# Fitting a minibinder to a Bacillales pathogenicity locus protein

This site on the pathogenicity locus protein from Bacillales posed a mixed chemical problem. Bulky tryptophans shared the surface with charged side chains and the polar backbone of a loop. A binder had to cover the greasy parts while supplying partners for any polar groups it shut away from water.

Target sequence: MSTPKLPLTDDERKHLRHAKVKLIDLKNCSVHELCLIMHVPQERAALLRALALFQNVPSIGPSLAQNLYELGFHSLEQIKSSGESGAQLVERLERLHGVWMDPCVEDVMRLAVHHANHSGSDKQWWDFTTERKQYRAEHGYPVDRPGKAWHE

Starting minibinder, 89 residues: QPIDEEQKSRVLWVAKNGSLESLMHLVKKLGGKVVDILRALLKTGLLDEKAAKNLQEFVKEYRDELSEKIIKEVEKVIKKFKEKYGVDF

The predicted pose of the binder on its target:
């Protein structure tokens, strides 16, 4: 169990401290409660809550939590309900950013889908590397995959 | 020793965007080669401030689990980054 890294302003940190809400417990508050506690709009509260929820998944850090939010997910339940595979998630993410990403990003997306369907799992993204390699050896990448690398 | 381009990409991505737990995974898997790759990334200008800040936090958080040699070498990379770009953090 680890404390999420959140891009909090000084005021947001102060308000959480006054309300005695620990960062690890932020995910247990509703979006409405967070709006009231932190004095922020609903969209800001939803973002911070989603980032905290996703970082509760083993080996998901703040950057990949942000990526899941950008894909439209605010919770693991939404990932489960989407029916999307890790391959589909990383393909959407690459289209959104216009770049191809390091292959481990797909492993993280596969991890997120796994945890959405298996609460309490302790699997890590590197447990999905073999599955991803086998999948890509068999199916390749979309023909319209962005040609520009993430590190350019 | 030649640096595999896949490993270089992976180390850069994890340093920039990965969890600290993921950085520890790379250190366990690659050992001192992680430092060789970080030095190459610094030399070629690919290592950025986000990655350097994450490396500093990583060494602080995982000090008790990392070998002293790896700690000192990563701290040296961070120091050289700060000197190269004239920044402090």
């Amino acid at each position: 169990m680890s404390t999420p890294k959140l891009p909090l302003t000084d005021d947001e940190r102060k308000h959480l401290r006054h309300a005695k809400v620990k960062l690890i417990d932020l995910k247990n508050c509703s979006v409405h409660e967070l709006c009231l506690i932190m004095h922020v709009p609903q969209e800001r509260a939803a973002l911070l809550r989603a980032l905290a929820l996703f970082q509760n998944v083993p080996s998901i850090g703040p950057s990949l939590a942000q990526n899941l939010y950008e894909l439209g997910f605010h919770s693991l339940e939404q990932i489960k309900s989407s029916g999307e595979s890790g391959a589909q998630l990383v393909e959407r993410l690459e289209r959104l950013h216009g770049v191809w990403m390091d292959p481990c990003v797909e492993d993280v997306m596969r991890l997120a889908v796994h945890h959405a369907n298996h609460s309490g799992s302790d699997k890590q993204w590197w447990d999905f590397t073999t599955e991803r390699k086998q999948y890509r050896a068999e199916h390749g990448y979309p023909v319209d995959r962005p040609g520009k690398a993430w590190h350019e | 020793q030649p640096i595999d381009e896949e490993q270089k990409s992976r180390v850069l991505w994890v340093a920039k965007n990965g969890s600290l737990e993921s950085l520890m995974h790379l250190v366990k898997k690659l050992g001192g080669k992680v430092v060789d790759i970080l030095r190459a990334l610094l030399k070629t200008g690919l290592l950025d401030e986000k990655a350097a800040k994450n490396l500093q936090e990583f060494v602080k958080e995982y000090r008790d689990e990392l070998s002293e040699k790896i700690i000192k070498e990563v701290e040296k990379v961070i120091k050289k980054f700060k000197e190269k770009y004239g920044v402090d953090f």

All structures and all shifts in binding described here came from computation, and none was checked by experiment.

At the start, the binder's first helix lay against the target's D102, C104 and W150, its second helix met W125 and W126, and its fourth reached S63 and K5. Each trial mutated the best design so far, called the reference.

## Trial 1: L46T

With L46T, the binder was predicted to hold the target about as firmly as before. Neither leucine nor the smaller, polar threonine made lasting contact with the target from this loop, which may explain the indifference. The starting design remained the reference.

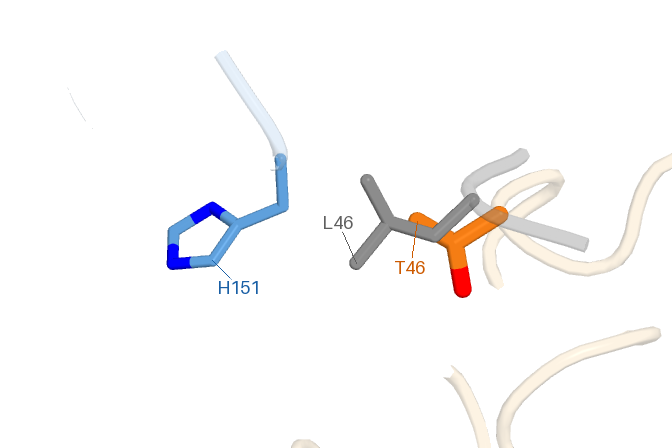
L46T near the target's H151, with the old side chain in gray, the new one in orange and target residues in blue. Throughout, dashed lines are the polar contacts of just the one model drawn; the description keeps to bonds found in a majority of the models.

## Trial 2: W13M

Swapping in W13M gave a stronger binder in the prediction. In the first helix, tryptophan had rested against the target's L64, D102, C104, V105 and W150. Methionine kept all but L64, and the binder's N17 lost its hydrogen bond to the target's S63. A flexible side chain may have settled more easily into this largely nonpolar patch, though the contacts alone did not explain the gain. W13M was carried forward.

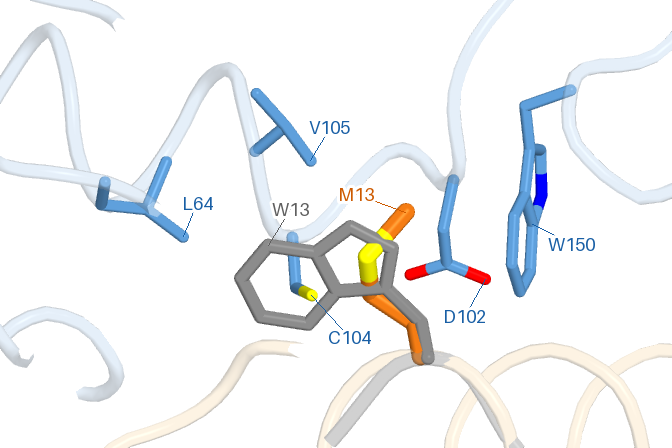
W13M among the target's L64, D102, C104, V105 and W150.

## Trial 3: E6D, L46F and E57I

E6D, L46F and E57I together made for a likely much poorer binder than the reference. Isoleucine at position 57, in the fourth helix, gave up glutamate's salt bridge to the target's K5. F46 gained contact with the target's H151, while position 6 stayed at the fringe of the interface. The broken charge pair was one possible cost, but the mutations could not be judged separately. All were dropped.

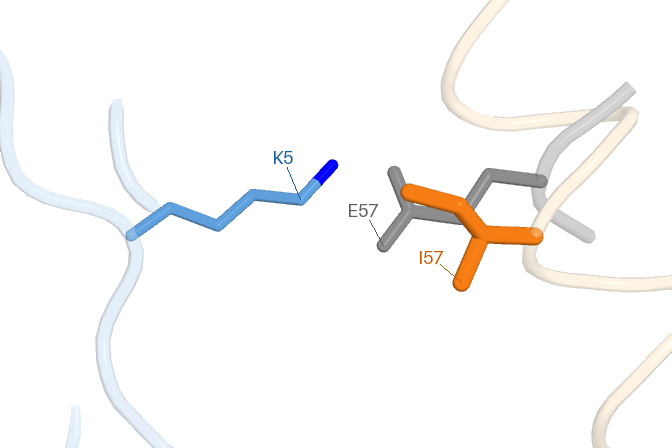
E57I beside the target's K5.

## Trial 4: K50F

With K50F, computed binding came out weaker than for the reference. Lysine had reached from the fourth helix to hydrogen-bond with the target's S63. Phenylalanine, which has no donor group, leaned against the neighboring P62 instead. That nonpolar contact apparently did not make up for the polar one, and K50 stayed.

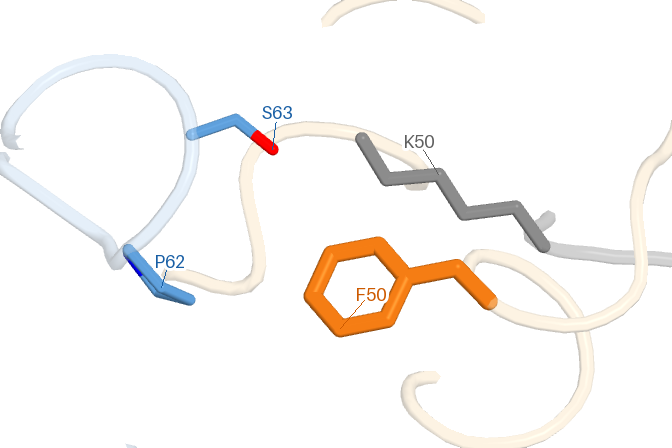
K50F with the target's P62 and S63.

## Trial 5: R10T, M13Y and N17D

In terms of predicted binding, the combination of R10T, M13Y and N17D was neither a gain nor a loss. T10 replaced arginine's salt bridge to the target's D102 with a hydrogen bond and removed a positive charge from near the target's R132. Y13 reached the target's L64 and N67 but lost C104. Where N17 had merely touched the target's S63, D17 hydrogen-bonded to the backbone of G61, S63 and L64. Gains and costs may have cancelled, and the reference was unchanged.

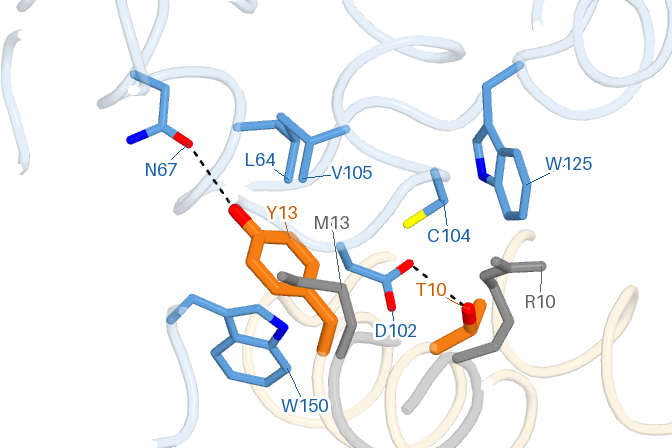
M13Y and R10T with the target's L64, N67, D102, C104, V105, W125 and W150.

## Trial 6: N54I

With N54I, the modelled binder held the target far less firmly. Neither side chain had a persistent target contact at this fourth-helix position, so direct contacts did not explain the drop. Elsewhere, the binder's E21 and S22 lost interactions with the target's S59 and W125 while other contacts formed, suggesting an indirect shift in fit. N54 was kept.

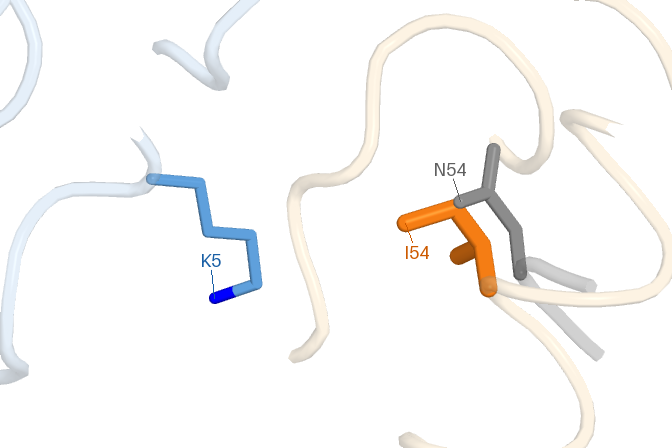
N54I near the target's K5.

## Trial 7: L12Y

Swapping in L12Y left a much weaker binder, according to the prediction. Leucine in the first helix had sat against the target's W150. With tyrosine, the complex could not be modelled reliably, so its contacts were unknown. The larger ring may not have fitted there, and the mutation was discarded.

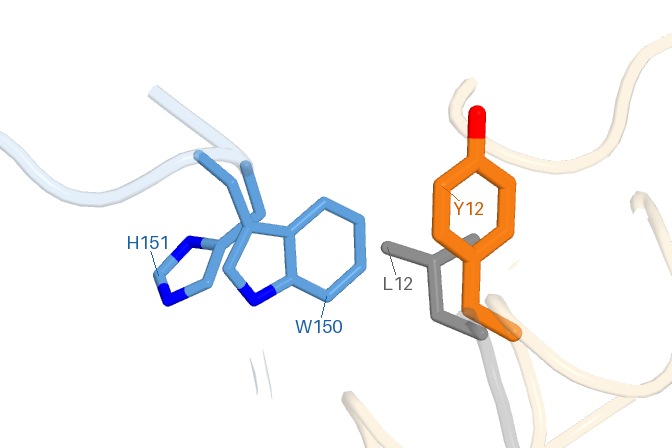
L12Y next to the target's W150 and H151.

## Trial 8: R10T, N17D and S19N

R10T, N17D and S19N in the binder made it a likely better partner than the reference. T10 again hydrogen-bonded to the target's D102 and avoided arginine's like-charge encounter with R132. D17 again engaged the backbone of the target's G61, S63 and L64, an arrangement that suits a carboxylate because backbone NH groups can donate hydrogen bonds to it. In the following binder loop, N19 traded serine's hydrogen bond to the target's S59 for contact with S59 and I60.

Compared with trial 5, this design had both M13 and N19, so no single mutation could take the credit. It became the reference.

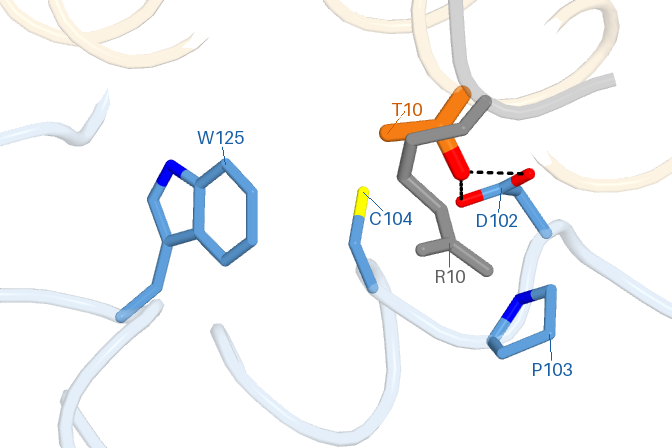
R10T with the target's D102, P103, C104 and W125.

## Trial 9: N19D, L26I and E57Y

With N19D, L26I and E57Y, binding was computed to be weaker than for the reference. D19 preserved the contacts with the target's S59 and I60, but placed another negative charge near the binder's D17. Position 26, in the second helix, still only grazed the target's W125. Y57 lost the salt bridge to the target's K5, and the binder's G18 lost its hydrogen bond to that lysine. The cause was unresolved, and none was retained.

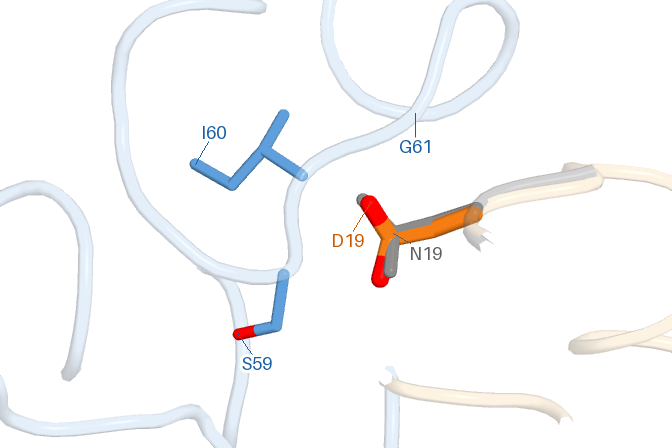
N19D beside the target's S59, I60 and G61.

## Trial 10: L12K

For predicted binding, L12K was a step backward. Lysine still touched the target's W150 and added H151, but the binder's K16 lost contact with W150. Leucine's compact, uncharged shape probably suited this spot better, and it stayed.

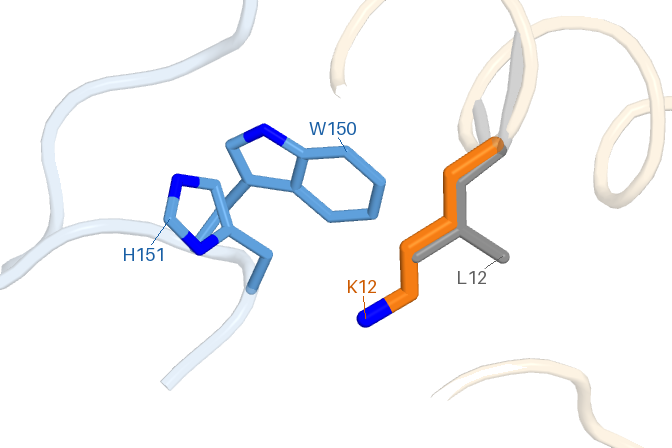
L12K with the target's W150 and H151.

## Trial 11: T10V, M13A and L26Y

With T10V, M13A and L26Y, the binder was expected to hold the target much less firmly. Valine resembles threonine but lacks its hydroxyl, and only the backbone hydrogen bond to the target's D102 survived. A13 was too short to reach the target's C104 and V105. Y26 met the target's W125, while the binder's H25 lost that contact. Leaving the nonpolar patch underfilled plausibly contributed, although it was not tested alone. The reference stood.

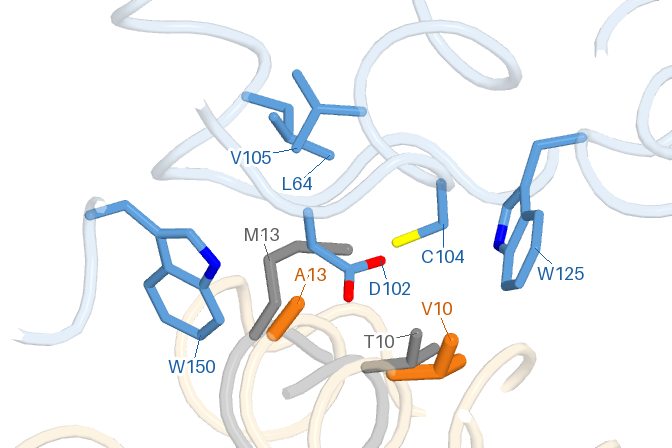
M13A and T10V with the target's L64, D102, C104, V105, W125 and W150.

## Trial 12: T10K, K16Q and K50R

Swapping in T10K, K16Q and K50R produced a weaker binder in the model. K10 lost threonine's side-chain hydrogen bond to the target's D102 and its contact with C104, touching W125 instead. Q16 only brushed the target's W150, which lysine had lain against. R50 preserved the hydrogen bond to the target's S63, making the first-helix losses the more visible suspects. The set was dropped.

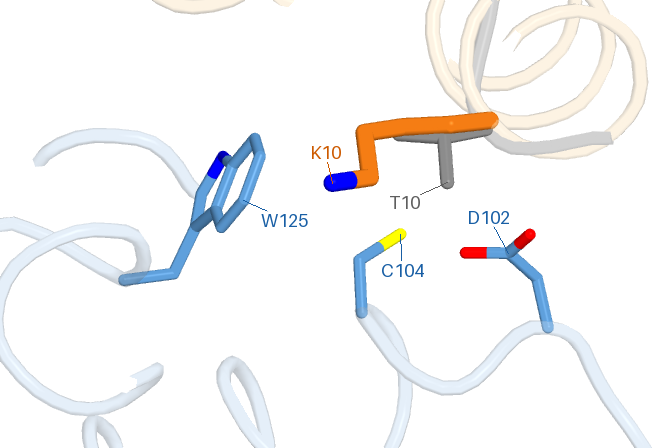
T10K with the target's D102, C104 and W125.

## Trial 13: E57W

E57W left the binder likely on par with the reference. The salt bridge to the target's K5 disappeared, but tryptophan lay against that lysine, perhaps compensating in a way that isoleucine and tyrosine had not. The charge pair therefore seemed replaceable. With no clear gain, E57 remained.

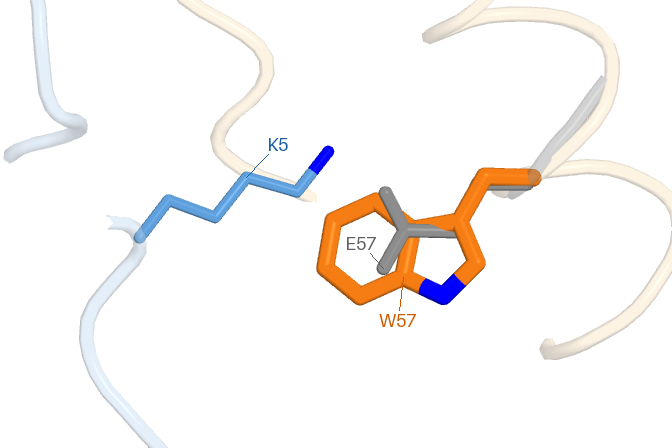
E57W beside the target's K5.

## Trial 14: E6V, L12V and K50L

With E6V, L12V and K50L, predicted binding came out below the reference. V6 lost glutamate's contact with the target's P103, while the shorter V12 still reached the target's W150. L50 could not hydrogen-bond to the target's S63. That echoed K50F, though the other mutations may also have contributed. None was kept.

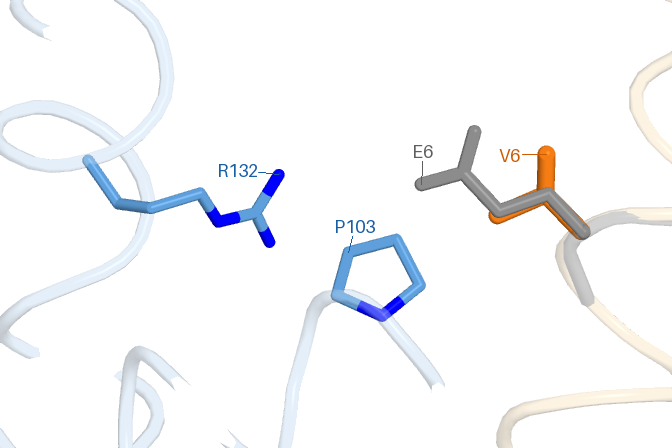
E6V near the target's P103 and R132.

## Trial 15: M13W

In computed binding, M13W was neither an advance nor a setback. Tryptophan covered methionine's patch and also touched the target's S63, but the binder's D17 lost its hydrogen bonds to the target's G61 and L64. The ring may have gained contact at its neighbor's expense. Methionine's advantage in trial 2 thus appeared to depend on the surrounding residues. M13 stayed.

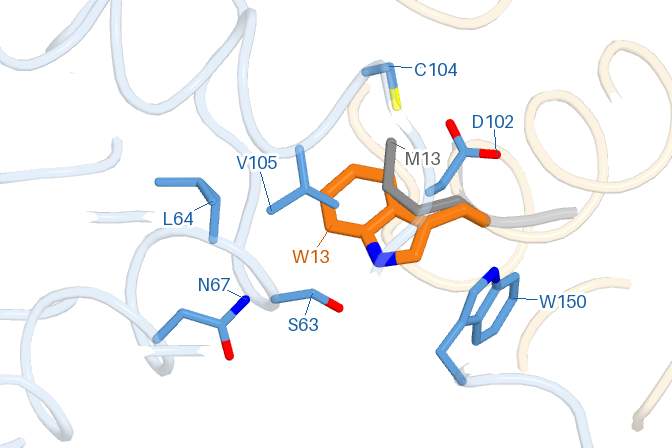
M13W among the target's S63, L64, N67, D102, C104, V105 and W150.

## What this target wants

The best design came from trial 8. It carried R10T, W13M, N17D and S19N and was predicted to bind far better than the starting design.

Final sequence: QPIDEEQKSTVLMVAKDGNLESLMHLVKKLGGKVVDILRALLKTGLLDEKAAKNLQEFVKEYRDELSEKIIKEVEKVIKKFKEKYGVDF

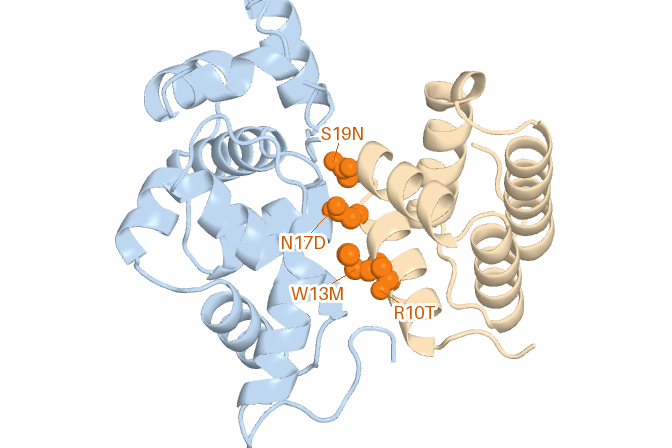
The final complex, with the target in pale blue, the binder in pale orange and side chains that differ from the start as orange spheres.

The predictions favored an interface built around the binder's first helix: leucine at 12 against the target's W150, and a substantial nonpolar side chain at 13, preferably methionine, over C104 and V105. Around these, they favored threonine at 10 for the target's D102, aspartate at 17 for the G61 to L64 backbone, and asparagine at 19 beside S59 and I60, although these were supported only as a group.

In the final model, the binder's S22 and H25 engaged the target's W125. From the fourth helix, K50 hydrogen-bonded to the target's S63, and N54 and E57 met its K5. Position 57 also tolerated tryptophan, and position 46 tolerated threonine.

The clearest changes to avoid, by these predictions, were tyrosine or lysine at 12, phenylalanine at 50 and isoleucine at 54. Alanine at 13 and loss of the hydroxyl at 10 also looked unfavorable, but were tested only alongside other mutations.